# Fitting a helical minibinder to an SRPBCC domain

A surface that mixes aromatic rings and methionines with charged side chains poses a double problem: a binder must cover the nonpolar groups while leaving the charges with water or a suitable partner. Our target, an SRPBCC domain-containing protein from Alphaproteobacteria, presents such a surface to a 77-residue minibinder.

Target sequence: MSLETVTVDQRIATTADRVWARISTPEGIATWWAPGNIAPVVGHEFTMDMYKWGQVRCRVIEVMPLEKLAYTFGDWELHWTITRDEGGCVLRLEHKGFDLDKEQDRIAFENMGKGWAGTVLPRLAQGLVAAA

Starting binder: SEKEKEKKRNRKEFEEIFKEFDKVLKKHPEDKHVKSLFQVFIALGGFMPDEDSYFYKSTRDLEKLLKVLQKLVKKLQ

Predicted starting complex, target first:
Amino acid sequence: MSLETVTVDQRIATTADRVWARISTPEGIATWWAPGNIAPVVGHEFTMDMYKWGQVRCRVIEVMPLEKLAYTFGDWELHWTITRDEGGCVLRLEHKGFDLDKEQDRIAFENMGKGWAGTVLPRLAQGLVAAA
Amino acid sequence: SEKEKEKKRNRKEFEEIFKEFDKVLKKHPEDKHVKSLFQVFIALGGFMPDEDSYFYKSTRDLEKLLKVLQKLVKKLQ
């Protein structure tokens, strides 16, 4: 089994607490990704609602307020890290667990990073900056 | 517009491919490989909330997933 990780960094000119609220609450996550009853509590189970396409089951596995949020996402894991810097912060996503022995995971591995980096995370950043 | 026509075409193609996945899942709801493949499709579909999504601009990767599904269905027969 050869597990791979997609890593995407998004610089956001805002505070860590505002980024944290966007990634860790239902109100927040729906503004940039999809509806989901997420809560920053280890063991909390929830789903990400992809409307007519179905739902992806998730379970929160790590919480460090304002710094780290990780949860399972189907057969994968999403690990979100917030690092403060001068002028704002960097939100890092590590999308872990792509099994490149599976053809579908190779296809997902090639495409999930493009979606995160090209569309989803820029929407989060733009929404936070505009609201400020 | 040409952009709106392309988006409509890509969404239609995605929906047709989704119907094929859904049929297979209904026939084999407990097969772990079918579940895994369907989760990949749903996860990629979650990037469809706007017109700038990579997913909306090309269905070629979805067609590759459908071929993987077709191979799996053949093994389950």

All structures and outcomes here come from computation, not experiment. Each candidate carries edits to the binder and is compared with the working design, the best one so far.

## The central helix and its flanks

The first candidate changes isoleucine 42 to leucine, lysine 64 to leucine and valine 68 to arginine. Ile42, on the central helix 2, rests against target Met50, Trp53, Gly54 and Val56. On helix 3, Lys64 meets target Ile107, and Val68 meets target Glu103. My guess from the modelling is that these edits greatly weaken binding. No reliable bound arrangement emerges, and no single edit can be blamed.

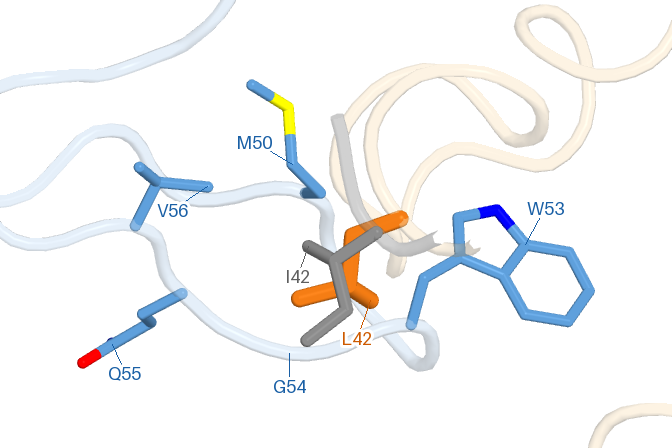
Isoleucine 42 to leucine, overlaid on the earlier pose near target Met50, Trp53 and Val56, with the old side chain gray, the new one orange and target residues blue. Here and below, any dashes link polar atoms that lie close in one sampled model; some don't hold up in repeat predictions, and the text doesn't count them.

Next comes serine 53 to asparagine, at a loop position with no lasting target contact. The variant's predicted affinity is about the same as the working design's. Asparagine finds no partner either, which probably explains the indifference, and serine stays.

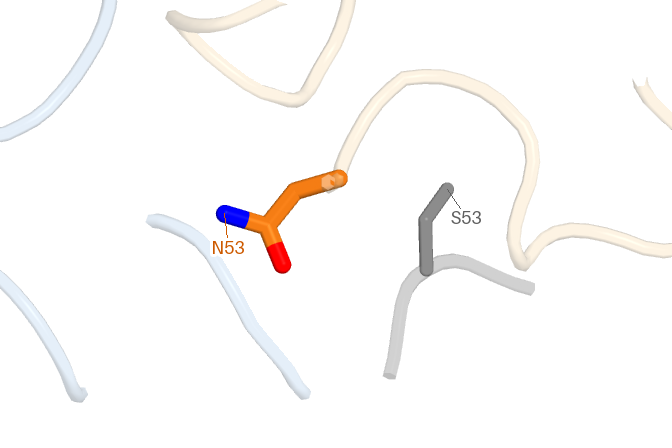
Serine 53 to asparagine, with the old binder overlaid on the new pose and no target residue near enough to draw.

Now combine glutamate 15 to aspartate, lysine 64 to histidine and leucine 65 to isoleucine. Glu15, on helix 1, forms a salt bridge with target Lys52 and touches target Trp53. Lys64 and Leu65 share target Ile107, and Leu65 also reaches target Gln104. The change is predicted to hurt binding badly, leaving the binder's placement uncertain. The shorter aspartate may strain the salt bridge, though its effect is not isolated.

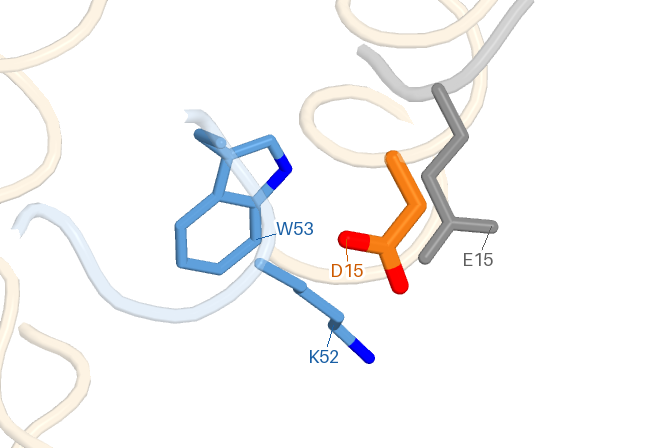
Glutamate 15 to aspartate, beside target Lys52 and Trp53.

Another candidate pairs phenylalanine 14 to isoleucine with glycine 46 to valine. Phe14 on helix 1 leans on target Trp53, while Gly46 on helix 2 grazes target Trp33 and Met50. Built from the working design, this variant is computed to be much the weaker binder, with no dependable pose. A lost aromatic contact, crowding where glycine stood, or both could be responsible.

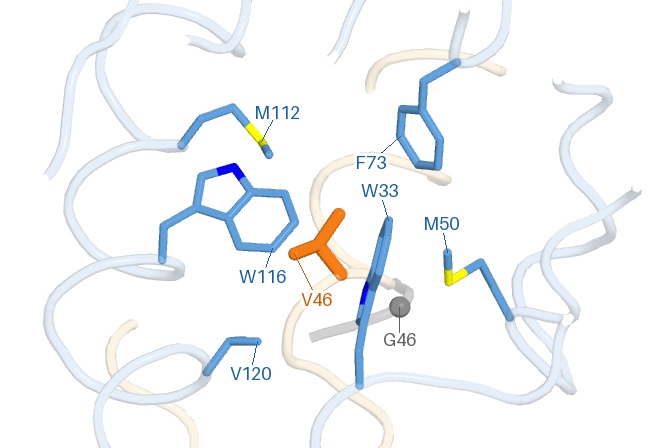
Glycine 46 to valine, among target Trp33, Met50, Phe73 and Trp116.

Consider alanine 43 to tyrosine. The alanine's methyl group points from helix 2 toward target Phe73 and Trp76. Our calculations indicate that the edit strongly disfavors complex formation. They yield no convincing complex, probably because a phenol ring cannot fit a space suited to a methyl.

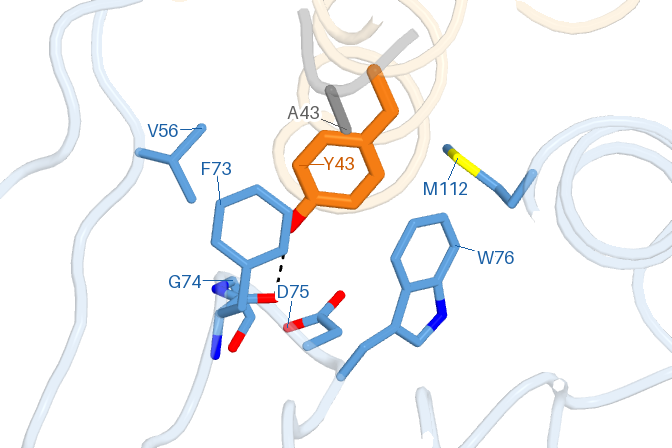
Alanine 43 to tyrosine, near target Phe73, Trp76 and Met112.

The next candidate takes arginine 11 to lysine, alanine 43 to proline and aspartate 61 to threonine. Arg11 on helix 1 lies near the like charge of target Lys52, Ala43 faces the same aromatic pair, and Asp61 on helix 3 hydrogen-bonds to target Asn111. Adding these edits is expected to make binding far weaker, and the model cannot place the binder reliably. Proline may distort helix 2, but the other edits could contribute.

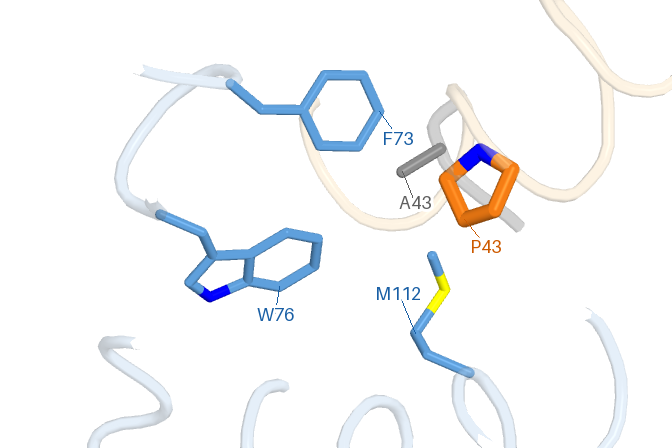
Alanine 43 to proline, overlaid on the earlier pose by target Phe73, Trp76 and Met112.

## Helix 2 and the loop that follows

Aspartate 52 to phenylalanine alters a loop residue that has no persistent contact with the target. My guess from the prediction is that it sharply weakens binding. No trustworthy pose results, and the contacts do not explain why.

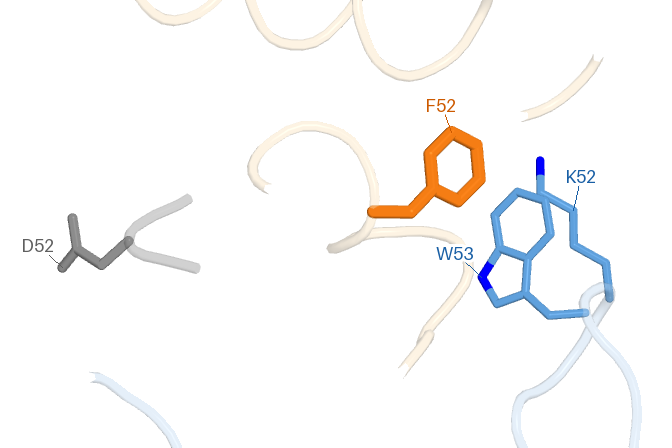
Aspartate 52 to phenylalanine, overlaid on the earlier pose with target Lys52 and Trp53.

Phenylalanine 47 to lysine replaces a helix 2 ring nestled among target Met112, Gly115, Trp116 and Val120. The variant's modelled affinity seems far lower than the working design's. Its placement is unresolved, plausibly because burying a charge in this nonpolar patch costs too much.

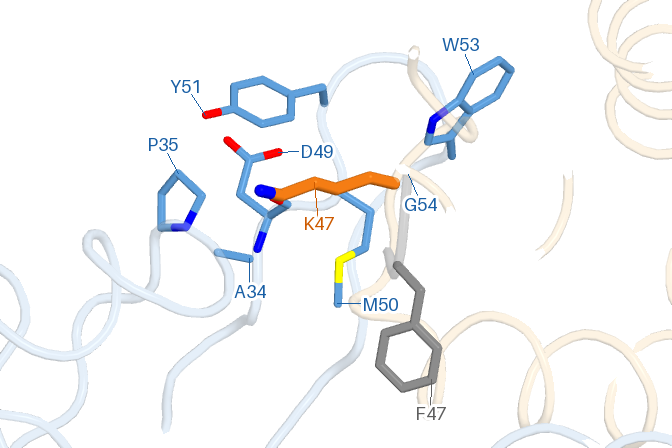
Phenylalanine 47 to lysine, overlaid on the earlier pose with target Asp49, Met50, Tyr51 and Trp53.

Valine 40 to arginine concerns a helix 2 side chain lying against target Trp76 and Gln104. The change is predicted to hurt binding severely. No well-defined complex appears, and arginine is probably too long and too polar for this space.

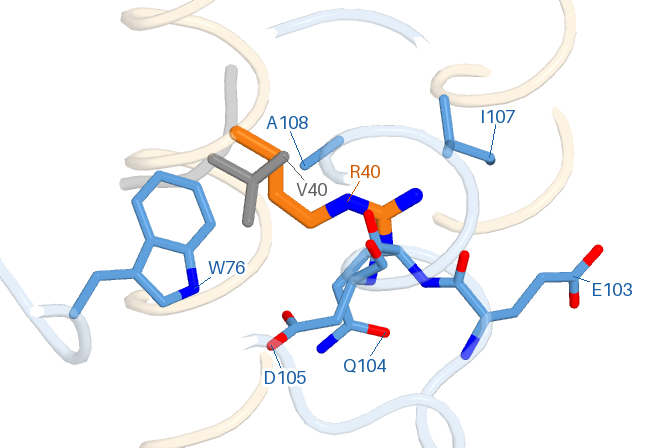
Valine 40 to arginine, overlaid on the earlier pose near target Trp76, Gln104 and Ala108.

## The rim of the interface

Take phenylalanine 18 to glutamate together with lysine 57 to leucine. Phe18 on helix 1 touches target Trp53, while Lys57 in the loop has no regular target partner. Built from the working design, this variant is predicted to be the stronger binder, and both edits carry forward.

Glu18 still touches target Trp53 and now hydrogen-bonds to it, while Leu57 settles against target Asn111. The pose shifts, bringing hydrogen bonds from binder Ser36 to target Gln104 and from binder Gln39 to the backbone of target Asp75. Target Lys52 loses both its repulsive neighbor, binder Arg11, and its salt bridge to binder Glu15, and binder Phe14 leaves target Trp53. The new seating may explain the gain, but neither edit can claim it alone.

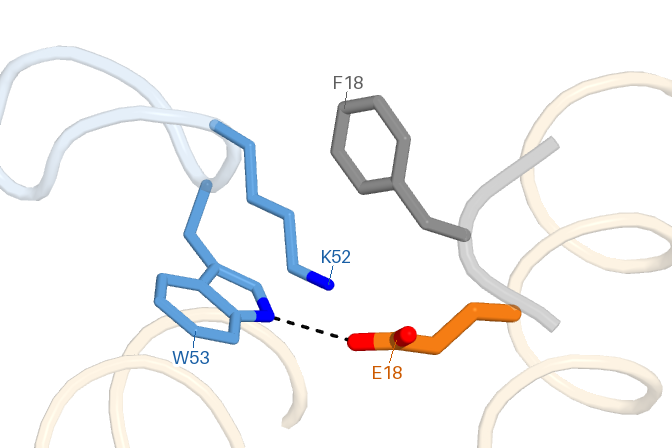
Phenylalanine 18 to glutamate, beside target Lys52 and Trp53.

Next is lysine 64 to arginine, where the lysine lies along target Ile107. Our calculations indicate that this favors complex formation, so it joins the working design. Arg64 keeps that contact and forms salt bridges with target Glu103 and Glu110. These likely outweigh the nearby positive charge of target Arg106 and the loss of binder Glu18's hydrogen bond. The leucine and histidine tried here earlier lack arginine's reach and dependable charge.

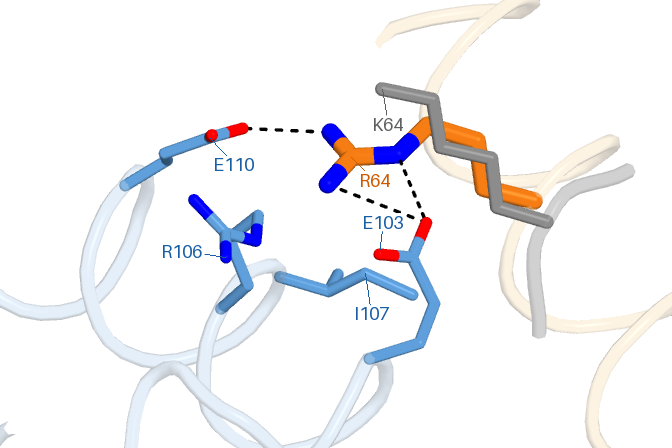
Lysine 64 to arginine, among target Glu103, Arg106, Ile107 and Glu110.

Tyrosine 54 to aspartate replaces a loop ring that only brushes target Lys114, Gly118 and Thr119. Adding it is expected to make binding tighter, and it is kept. Asp54 makes no sustained target contact, so the benefit is probably indirect. Target Trp53 regains binder Phe14 and hydrogen-bonds to the backbone of binder Gly45, while binder Ile42 meets target Gly54. In exchange, binder Phe21 and Phe38 leave that tryptophan, and binder Glu18 loses a salt bridge to target Lys52.

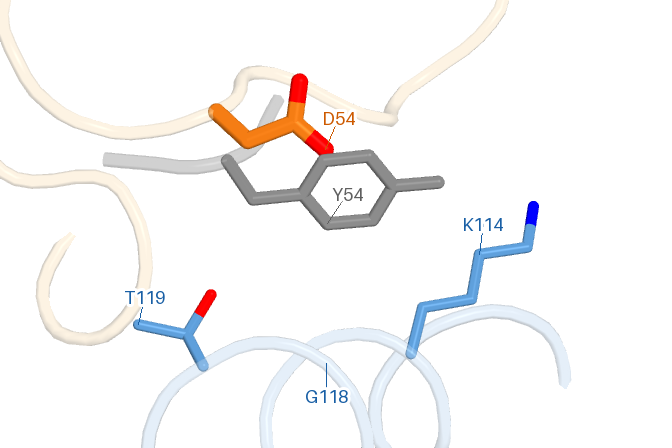
Tyrosine 54 to aspartate, near target Lys114, Gly118 and Thr119.

## The nonpolar face of helix 2

Phenylalanine 47 to leucine swaps a ring that now contacts target Trp33, Met50, Met112, Gly115, Trp116 and Val120. My guess from the calculations is that binding is about unchanged, so phenylalanine stays. Leucine keeps all these partners except Met50, and binder Leu44 gains contact with target Met112. Nonpolar character apparently matters more here than aromaticity.

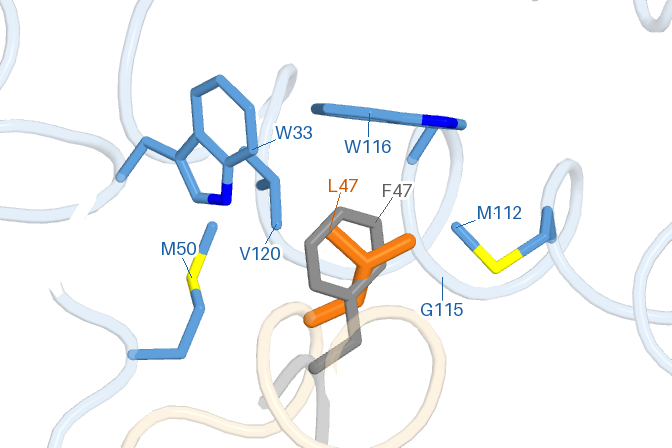
Phenylalanine 47 to leucine, among target Trp33, Met50, Met112 and Trp116.

Leucine 37 to proline alters a helix 2 residue resting on target Gln104. Seemingly, the variant's computed affinity is far below the working design's. No credible bound structure emerges. Proline lacks the backbone NH that helices use for hydrogen bonding, so it may disturb the helix as well as remove a contact.

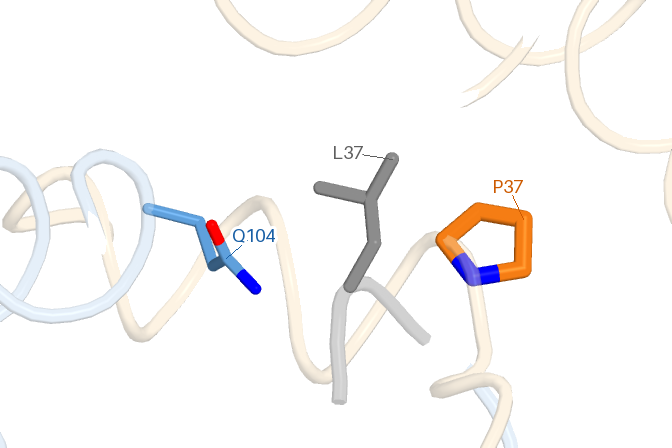
Leucine 37 to proline, overlaid on the earlier pose beside target Gln104.

Glycine 46 to tyrosine adds a side chain where the binder now skims target Met50 and Trp53. The change is predicted to hurt binding. Tyr46 hydrogen-bonds to the backbone of target Trp33 and touches target Trp33, Met50, Tyr51 and Trp53, and binder Phe38 and Tyr56 also gain contacts. However, the contacts recently gained by binder Phe14, Ile42 and Gly45 disappear. The ring may pry the binder from a better seat.

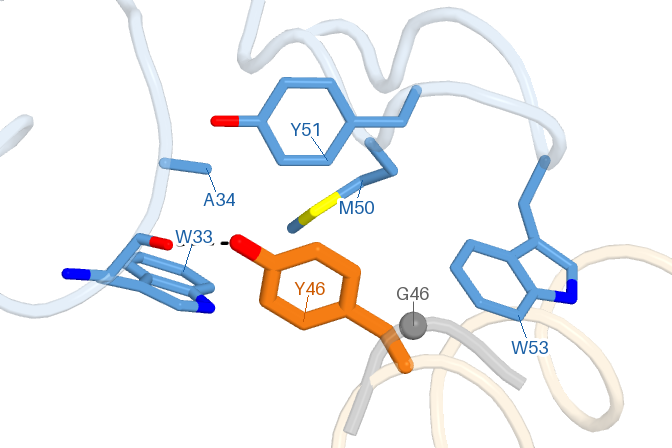
Glycine 46 to tyrosine, among target Trp33, Met50, Tyr51 and Trp53.

Leucine 44 to valine shortens a side chain in light contact with target Ile107, Ala108, Asn111 and Met112. Made from the working design, this variant is modelled as much the weaker binder. Val44 sits against target Ala108, and binder Glu18 and Phe38 gain contacts, but the same Phe14, Ile42 and Gly45 interactions vanish from the binder. Valine's shorter reach and lower helix propensity may both matter.

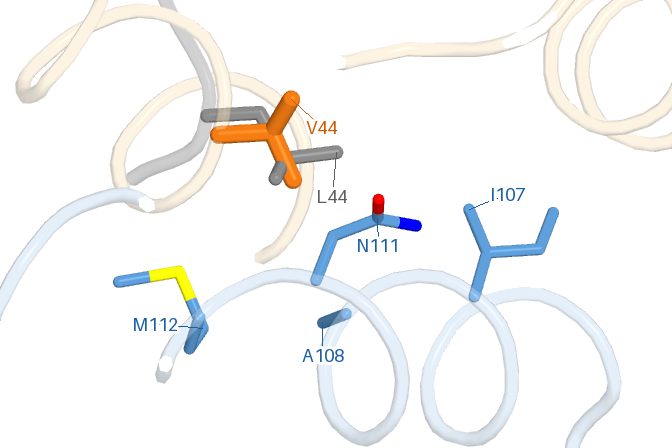
Leucine 44 to valine, near target Ile107, Ala108, Asn111 and Met112.

Now combine alanine 43 to proline, phenylalanine 47 to leucine and threonine 59 to aspartate. Ala43 touches target Trp76 and Met112, Phe47 fills its nonpolar patch, and Thr59 on helix 3 has no stable target contact. Our calculations indicate that this set strongly disfavors complex formation. Pro43 keeps alanine's partners, Leu47 retains only target Met112 and Gly115, and binder Phe14, Ile42 and Gly45 again lose contacts. Proline is a likely cause, since the leucine alone is neutral, but Asp59 cannot be excluded.

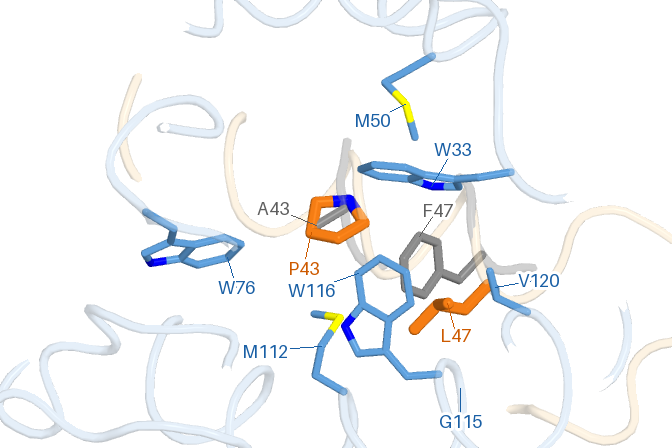
Phenylalanine 47 to leucine and alanine 43 to proline, near target Trp76, Met112 and Trp116.

Another candidate joins glutamate 18 to phenylalanine, aspartate 22 to lysine and phenylalanine 47 to leucine. On helix 1, Glu18 touches target Trp53 and Asp22 has no consistent target partner, while Phe47 occupies the same patch. Adding these edits is expected to make binding tighter, and all are kept.

Phe18 lies against target Trp53, Leu47 meets target Met112 and Gly115, and Lys22 stays unengaged. Binder Glu15 and Phe38 gain contacts with target Trp53 and Gly54 respectively, and binder Asp50 forms a salt bridge with target Arg123. Aromatic packing at binder position 18 may help, but edits in both directions there accompany gains, so the credit belongs to the combination.

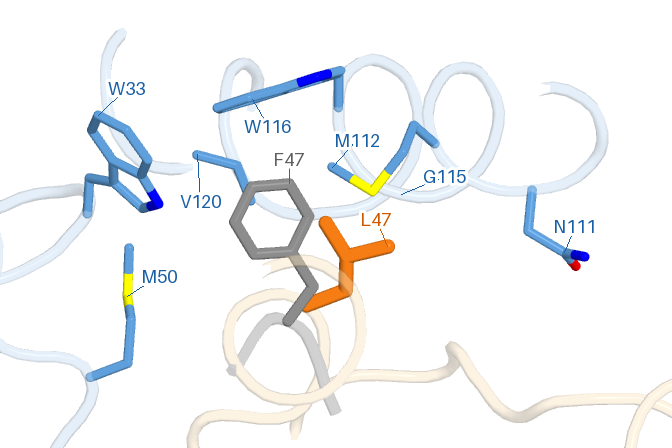
Phenylalanine 47 to leucine, with target Met50, Met112, Gly115 and Trp116.

## The whole interface

This last candidate is the best overall, with a confidently modelled interface and far better predicted binding than the start. It carries aspartate 22 to lysine, phenylalanine 47 to leucine, tyrosine 54 to aspartate, lysine 57 to leucine and lysine 64 to arginine.

Final binder: SEKEKEKKRNRKEFEEIFKEFKKVLKKHPEDKHVKSLFQVFIALGGLMPDEDSDFYLSTRDLERLLKVLQKLVKKLQ

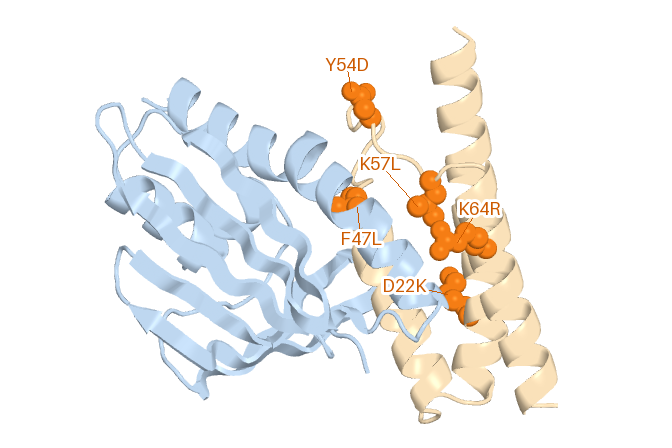
The final complex, with the target pale blue, the binder pale orange and side chains that differ from the start as orange spheres.

The predictions favor a central helix with a closely fitted nonpolar face: binder Leu37, Val40, Ile42 and Leu44, small residues at 43 and 46, and leucine or phenylalanine at 47. Alongside it, the best model sets binder Phe14 and Phe18 against target Trp53, which also hydrogen-bonds to the backbone of binder Gly45.

At the rim, the predictions favor arginine at binder position 64, facing target Glu103 and Glu110, and aspartate over tyrosine at binder position 54. The best model also pairs binder Glu15 with target Lys52, binder Asp50 with target Arg123, and binder Leu57 and Asp61 with target Asn111. On the binder, the predictions argue against proline in helix 2, positive charge at 40 or 47, bulk at 43 or 46, valine at 44 and phenylalanine at 52.